# Editing an antibody Fv against a DUF982 domain-containing protein from Aquibium

Target sequence: MAKEFEQAVVIDGPVGQVEVATARQAYDVLSDPAWPDRGPAHEEAVETALKVLDGHRSTVDAYDTFLRAAKEAGNLVE

Starting Fv, with heavy (HC) and light (LC) variable domains each numbered sequentially: VH: EVQLQQSGAELVRPGASVKLSCTASGFTFTSYHMHWVKQRPEQGLEWIGRIYPKDDITRYAPKFQDKATITADTSSNTAYLQLSSLTSEDTAVYYCTRDQRRGGFRFDYWGQGTTLTVSS VL: DIQMTQTTSSLSASLGDRVTISCRASQDIFKFLNWYQQKPDGTVKLLIYYASNLQSGVPSRFSGSGSGTDYSLTISNLEQEDIATYFCQQSLQSPYTFGGGTKLEIK

Modelled complex:
């Protein structure tokens, strides 16, 4: 289904690792007030996730912008 | 055993530059962020910046943006802090530390500190 | 920047006492709060991470609590080896700022 990421992204959350596999899940974790080290990549990822959920952007775009936001925050788990 | 071994004390003149080193052992260097922290008695502990050696991505505190350059050499498992245009305000102990991103961010191992004295 | 305040700069207590060291953030930090111990020789150790989690190898007499802007470190049954300066640190947003420290002495 086009709404799922081809590959899940794992981030280090406040209580443990979190698997993010959809644009909805990406939006939810990015919008959590506890998302660390917010910057331009975070802002772009939030906007892109919203546009994917509205049917205006592809899930690939949400995946790419989410990866950049996680690298900016330093919570990406490889 | 995780270790962060820092270079020895430095005595330098104002206006010079210095490069401090921090050699890591006992863990996968490219899997952790490396941070630098400055300590002065009156100013306490100040975070300088970090590097992620795998991608060479850095982030600096704004007050150190034009003072500090952080680099890493993955072949020697060494992080570096270069300080430029030294003044008496740069006299401090400098620590390297690693960041373990597991259930939250924290500095779980610290180097022994390097004393830098800037004296005319 | 997020300011971290430890209003008590020094503290004197007796062996076996229970002490609490306070730390306040200038804004909500969502429990992204760590505690460090610096011994007189300069050695620094992580004690508590994410407000209340005890770092491996740290004695259980150390504990952390708090949420929002108000956090504390409690040391029960003080021992001679607890002579140190204790720093809080927020890890939510760079620059990752530290409290001014609380120096603990045992009388």
């Amino acid at each position: 289904m086009a709404k799922e990421f081809e590959q899940a992204v794992v981030i280090d959350g406040p209580v443990g690792q979190v698997e993010v596999a959809t644009a909805r899940q990406a939006y939810d974790v990015l919008s959590d007030p506890a998302w660390p080290d917010r910057g331009p990549a975070h802002e772009e990822a939030v906007e892109t996730a919203l546009k994917v959920l509205d049917g205006h952007r592809s899930t690939v775009d949400a995946y790419d912008t989410f990866l950049r936001a996680a690298k900016e925050a330093g919570n990406l788990v490889e | 055993e995780v270790q962060l071994q820092q270079s020895g004390a430095e005595l330098v003149r104002p206006g010079a530059s210095v490069k401090l080193s921090c050699t890591a052992s006992g863990f996968t260097f490219t899997s952790y962020h490396m941070h630098w922290v400055k300590q002065r008695p009156e100013q306490g502990l100040e975070w300088i910046g970090r590097i992620y050696p795998k991608d060479d991505i850095t982030r600096y505190a704004p007050k150190f943006q034009d003072k500090a350059t952080i680099t890493a050499d993955t072949s020697s498992n060494t992080a570096y802090l270069q300080l430029s245009s030294l003044t008496s305000e740069d006299t401090a102990v400098y620590y390297c530390t690693r960041d373990q991103r597991r259930g939250g961010f924290r500095f779980d191992y610290w180097g022994q500190g390097t004393t830098l004295t800037v004296s005319s | 920047d997020i300011q971290m305040t430890q209003t008590t700069s020094s503290l004197s207590a007796s062996l076996g006492d229970r002490v609490t060291i306070s730390c306040r953030a200038s804004q909500d930090i969502f429990k992204f709060l760590n505690w460090y111990q610096q011994k007189p020789d300069g050695t620094v150790k992580l004690l508590i991470y994410y407000a209340s989690n005890l770092q491996s190898g740290v004695p259980s007499r150390f504990s952390g609590s708090g949420s929002g802007t108000d956090y504390s470190l409690t040391i029960s049954n003080l021992e001679q080896e607890d002579i140190a300066t204790y720093f809080c640190q927020q890890s939510l947003q760079s620059p990752y700022t530290f409290g001014g420290g609380t120096k603990l002495e045992i009388k």

All structures and effects on binding described here were computed rather than measured.

## Trial 1: LC p.Gln93Asn

LC Gln93, in CDR-L3, packed against target Asp37 and hydrogen-bonded to the backbone of Arg38. Shortening it to asparagine was predicted to leave binding essentially unchanged, and the starting design was kept.

Asn93 gave up those contacts and bonded to the backbone of Asp37 instead. The shorter amide apparently found a nearer partner on the same target loop, making a roughly even exchange.

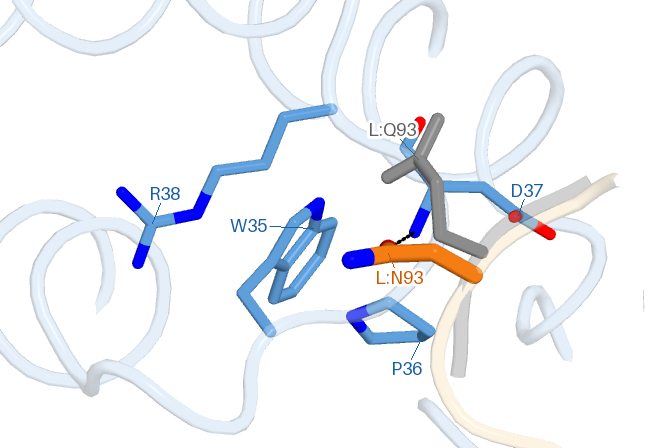
LC p.Gln93Asn beside target Trp35 to Arg38, with the old side chain gray, the new one orange and target residues blue. Throughout, dashed lines are the polar contacts of just the one model drawn; the description keeps to bonds found in a majority of the models.

## Trial 2: HC p.Gly104Asp

This edit placed an acidic side chain in CDR-H3, where HC Gly104 had used its backbone to hydrogen-bond to target Asp12. It was predicted to weaken binding greatly and was discarded.

The variant could not be placed reliably on the target. Charge repulsion from Asp12 was a plausible cause, as was the loss of a backbone shape that glycine adopts more easily than other residues.

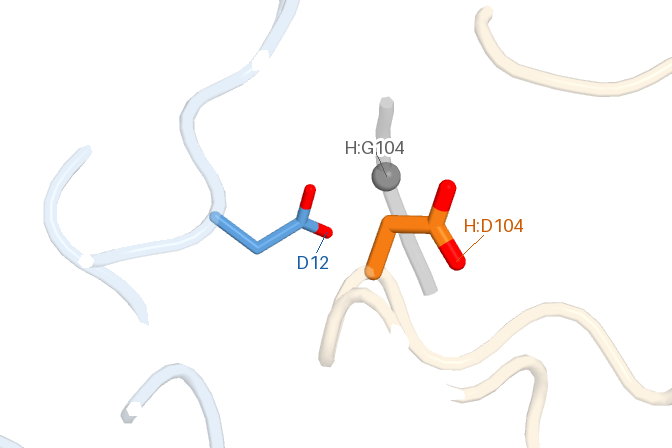
HC p.Gly104Asp near target Asp12, with the variant overlaid on the earlier design's pose.

## Trial 3: LC p.Ser94Thr

The backbone of LC Ser94, in CDR-L3, formed a hydrogen bond with target Asp37. Threonine, which keeps the hydroxyl and adds a methyl group, was predicted to weaken binding, so serine stayed.

No dependable model of the complex emerged. Threonine branches close to the backbone and may have disturbed the local geometry that presented this part of the loop to Asp37.

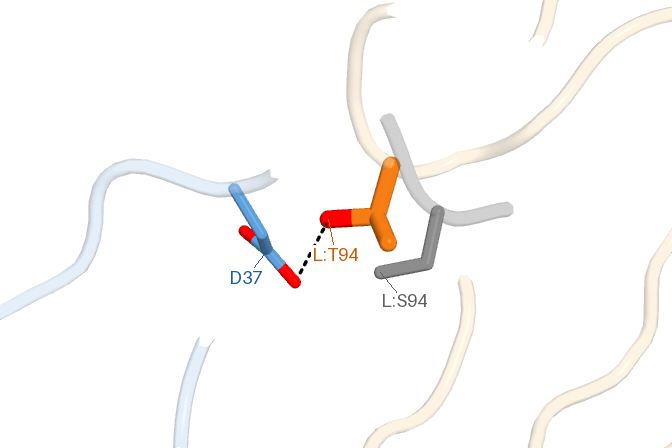
LC p.Ser94Thr beside target Asp37.

## Trial 4: HC p.His33Gln

HC His33, in CDR-H1, rested against Gly74, just beyond a target helix. Its replacement with glutamine was predicted to weaken binding sharply and was not kept.

The binding arrangement became uncertain, leaving no new contacts to interpret. Glycine leaves the target's backbone exposed, and a flat ring may have covered that surface better than a flexible amide.

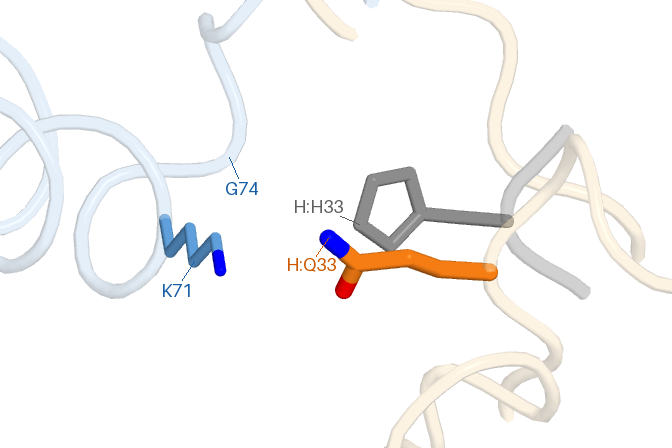
HC p.His33Gln with target Lys71 and Gly74.

## Trial 5: HC p.Asp55Glu

HC Asp55, in CDR-H2, only grazed Lys71 on the target helix. Lengthening it to glutamate preserved its charge but was predicted to weaken binding, and the starting design remained the best design so far.

The variant had no well-defined position on the target. The marginal contact made by the original residue did not explain this result.

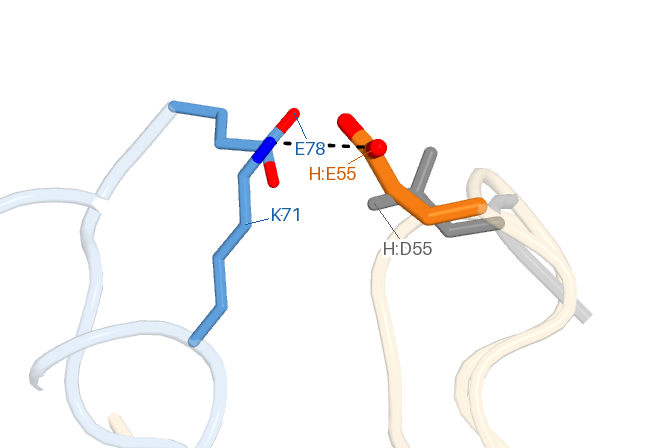
HC p.Asp55Glu with target Lys71 and Glu78.

## Trial 6: LC p.Phe32Tyr

LC Phe32, in CDR-L1, packed against Ala34 in a target loop. Adding a hydroxyl to its ring was predicted to strengthen binding, and this variant became the best design so far.

Tyr32 retained the packing and also hydrogen-bonded to the backbone of Ala34. The gain probably came from supplying a partner for an exposed backbone group without sacrificing the aromatic contact.

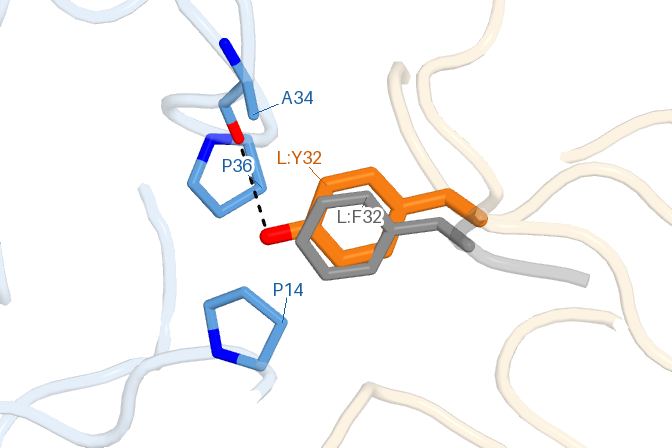
LC p.Phe32Tyr with target Pro14, Ala34 and Pro36.

## Trial 7: HC p.His33Gln with LC p.Phe30Tyr, p.Tyr32Phe and p.Leu92Arg

Before these edits, HC His33 lay against target Gly74, and LC Phe30, in CDR-L1, covered Pro33 and Ala34. LC Tyr32 packed against and bonded to Ala34. LC Leu92, in CDR-L3, touched Ala34 and shared a backbone-to-backbone hydrogen bond with Asp37. The combination was predicted to weaken binding relative to the trial 6 design and was dropped.

HC Gln33 now bonded to the backbone of Gly74, and HC Tyr52 gained packing against Glu78. LC Tyr30 touched only Pro33, while LC Phe32 lost the hydrogen bond to Ala34. LC Arg92 kept the Asp37 link and reached the backbone of Trp35, but sat near the like charge of target Arg38. Earlier trials cast suspicion on the HC 33 and LC 32 edits, although their shares of this loss could not be separated.

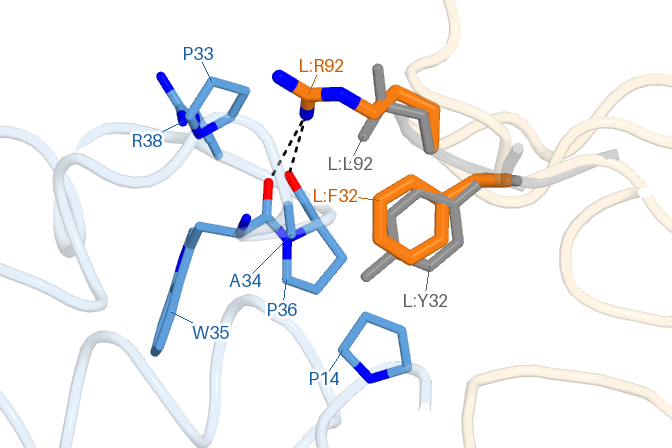
LC p.Leu92Arg and p.Tyr32Phe with target Pro14, Pro33 to Pro36 and Arg38.

## Trial 8: HC p.Arg101Leu

HC Arg101, in CDR-H3, hydrogen-bonded to the backbone of target Ala73 and Gly74 and packed against Gly74. With leucine in its place, binding was predicted to weaken greatly, so arginine was retained.

No trustworthy bound structure was obtained. Arginine has the reach and hydrogen-bond donors to engage the carbonyls exposed at the end of a helix. Leucine offers neither, which probably accounted for the loss.

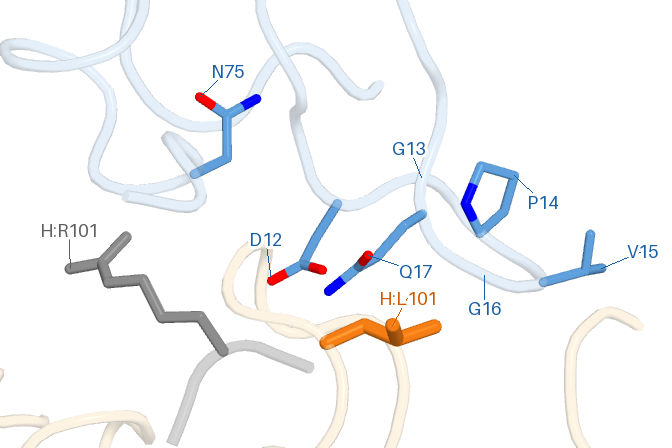
HC p.Arg101Leu with target Asp12 to Gln17 and Asn75.

## Trial 9: LC p.Asn53Arg

LC Asn53, in CDR-L2, had no consistent contact with the target. Arginine at this position was predicted to strengthen binding, and it joined LC Tyr32 in the best design so far.

Arg53 hydrogen-bonded to the backbone of target Pro14, and LC Tyr32 gained packing against the same proline. Elsewhere, HC His33 lost its contact with Gly74, and HC Asp55 was no longer close to the like-charged target Glu78. The longer side chain probably helped by spanning a gap that asparagine could not, though the accompanying shifts may also have contributed.

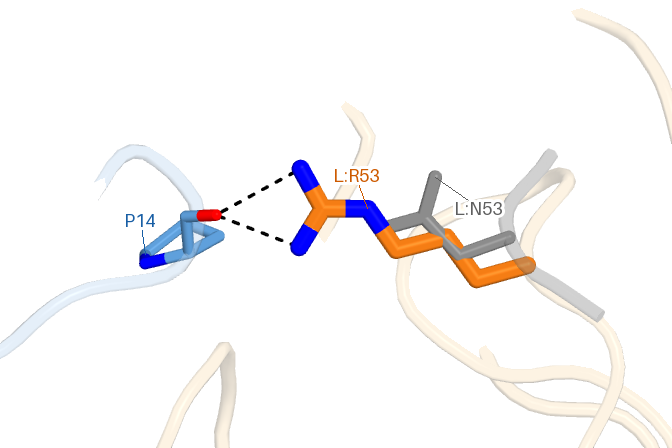
LC p.Asn53Arg beside target Pro14.

## Trial 10: HC p.Arg102Ala

HC Arg102, in CDR-H3, made only glancing contact with target Asp12. Trimming it to alanine was predicted to weaken binding, and the trial 9 design stood.

Ala102 still brushed Asp12, while HC Asp55 again lay near target Glu78. That repulsion, or the loss of a positive charge near Asp12, may have mattered in this setting, but the local contacts explained little.

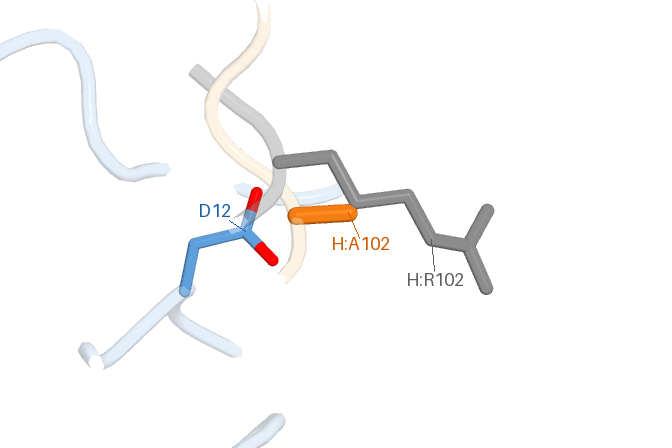
HC p.Arg102Ala near target Asp12.

## Trial 11: HC p.Phe107Leu with LC p.Phe30His, p.Gln93Tyr and p.Tyr96Gln

HC Phe107, in CDR-H3, had no lasting target contact, whereas LC Phe30 packed against Pro33 and Ala34. In CDR-L3, LC Gln93 touched Asp37 and bonded to the Arg38 backbone, and LC Tyr96 both packed against and bonded to Asp37. Together, the edits were predicted to weaken binding severely, and none was carried forward.

The complex could no longer be modelled with confidence. Remodelling the surroundings of Asp37 was a plausible cause, but no individual edit could be blamed.

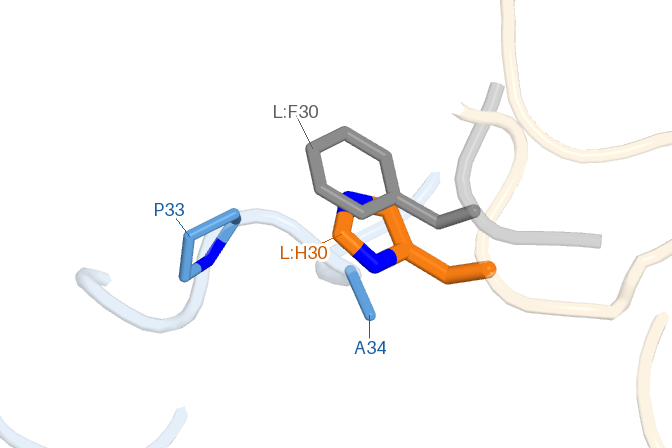
LC p.Phe30His with target Pro33 and Ala34.

## Trial 12: LC p.Phe30Tyr

Here a hydroxyl was added to LC Phe30, whose ring lay against target Pro33 and Ala34. Predicted binding stayed about the same, and phenylalanine was kept.

Tyr30 packed against the same residues and formed no new hydrogen bond. Comparison with LC position 32 suggested that an added hydroxyl helped only where a partner lay within reach.

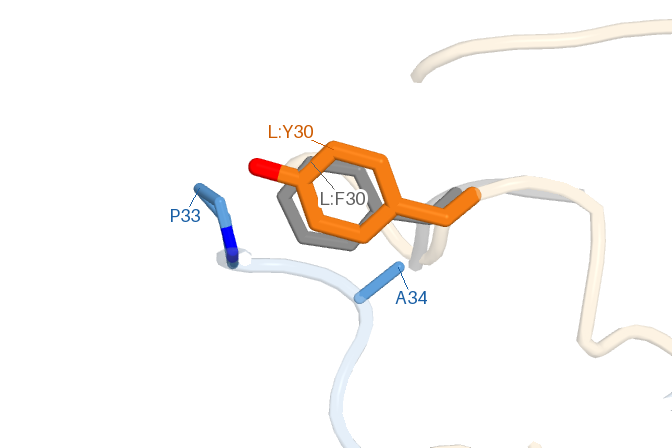
LC p.Phe30Tyr against target Pro33 and Ala34.

## Trial 13: HC p.Gly103Tyr

HC Gly103, in CDR-H3, lightly brushed target Asp12, Gly13 and Pro14. Introducing tyrosine was predicted to weaken binding greatly, leaving the trial 9 design in place.

The variant gave no reliable binding arrangement. With its existing neighbours, the loop may have been unable to accommodate the large ring or the loss of glycine's flexibility.

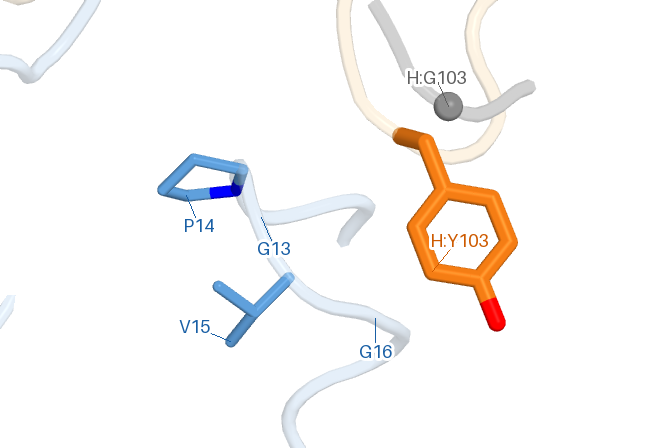
HC p.Gly103Tyr with target Gly13, Pro14, Val15 and Gly16.

## Trial 14: HC p.Asp99Leu, p.Arg102Ala and p.Gly103Tyr with LC p.Leu92Arg

In CDR-H3, HC Asp99 had no regular target contact, Arg102 grazed target Asp12, and Gly103 skimmed Asp12 to Pro14. LC Leu92 packed against Ala34 and Pro36 and bonded through its backbone to Asp37. This set was predicted to strengthen binding, and all its edits entered the best design so far.

HC Tyr103 formed a backbone-to-backbone hydrogen bond with target Gly13 and packed against Val15 and Gly16. HC Leu99 still made no steady contact, and Ala102 remained peripheral. LC Arg92 kept the Asp37 link and bonded to the backbone of Pro33 and Trp35, despite the nearby positive charge of target Arg38.

Unedited residues shifted too. HC Arg101 moved from Ala73 and Gly74 to Asp12, HC His33 regained Gly74, and HC Arg59 bonded to the Glu72 backbone.

Both p.Arg102Ala and p.Gly103Tyr had been unfavorable alone, so their effects evidently depended on context. Changes at HC 99 and 102 may have let the loop settle differently and accept tyrosine, but no single edit could be credited.

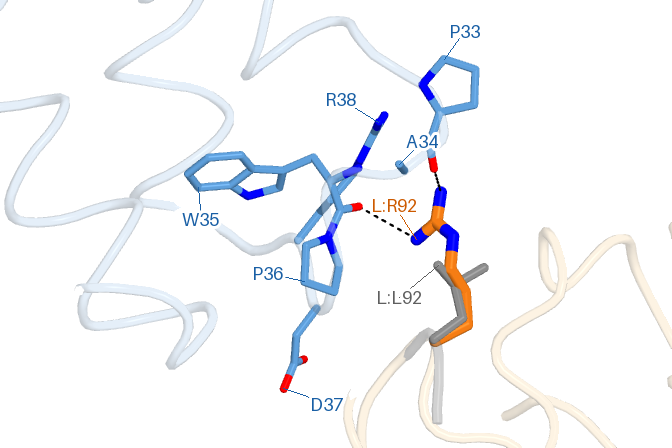
LC p.Leu92Arg with target Pro33 to Arg38.

## Trial 15: HC p.Arg59Lys

HC Arg59, in CDR-H2, formed a salt bridge with target Asp37 and a hydrogen bond to the Glu72 backbone. Lysine was predicted to make no appreciable difference to binding and was not adopted.

Lys59 preserved the salt bridge but lost the backbone bond, suggesting that positive charge was the more important feature here.

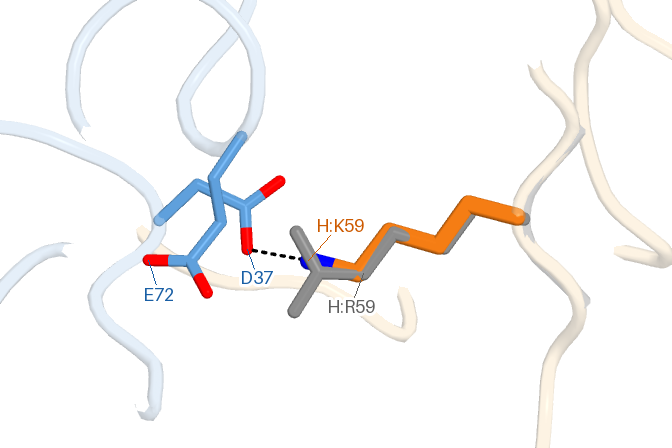
HC p.Arg59Lys with target Asp37 and Glu72.

## The resulting design

The trial 14 design was the best overall. It carried HC p.Asp99Leu, p.Arg102Ala and p.Gly103Tyr, together with LC p.Phe32Tyr, p.Asn53Arg and p.Leu92Arg. Its interface was modelled confidently, and its predicted binding was much stronger than that of the starting design.

Final sequence: VH: EVQLQQSGAELVRPGASVKLSCTASGFTFTSYHMHWVKQRPEQGLEWIGRIYPKDDITRYAPKFQDKATITADTSSNTAYLQLSSLTSEDTAVYYCTRLQRAYGFRFDYWGQGTTLTVSS VL: DIQMTQTTSSLSASLGDRVTISCRASQDIFKYLNWYQQKPDGTVKLLIYYASRLQSGVPSRFSGSGSGTDYSLTISNLEQEDIATYFCQQSRQSPYTFGGGTKLEIK

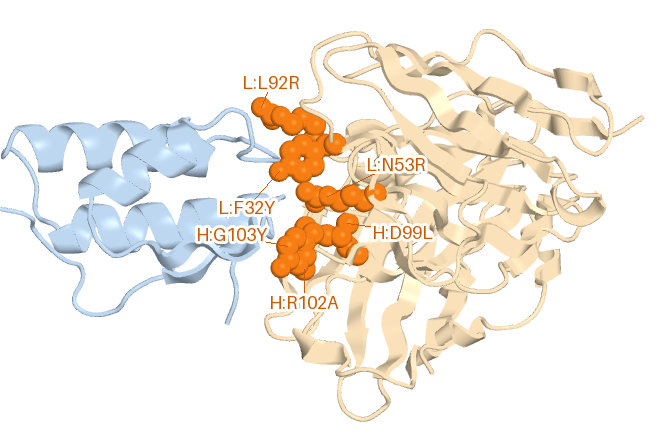
The whole final complex, with the target pale blue, the binder pale orange and side chains that differ from the start shown as orange spheres.

## What the predictions favored against this target

The predictions favored surrounding target Asp37 with positive charges and hydrogen-bond donors: HC Arg50 and Arg59 (or lysine at 59), and LC Gln93, Ser94 and Tyr96. Other target acids also had basic partners in the final model, with HC Arg101 at Asp12 and HC Lys54, assisted by Tyr52, at Glu78.

Exposed target backbone suited donors with sufficient reach, notably LC Tyr32 at Ala34 and LC Arg53 at Pro14. Prolines and small residues were covered by rings: LC Phe30 on Pro33, LC Tyr50 on Pro14, HC His33 on Gly74, and HC Phe105 across Pro36 and Ala73 to Asn75. HC Tyr103 and LC Arg92 were favored only as part of the trial 14 combination.

The predictions argued against aspartate at HC 104 near target Asp12, leucine at HC 101, and alanine at HC 102 or tyrosine at HC 103 as lone edits. They also disfavored glutamine at HC 33 and even the modest enlargements to threonine at LC 94 and glutamate at HC 55.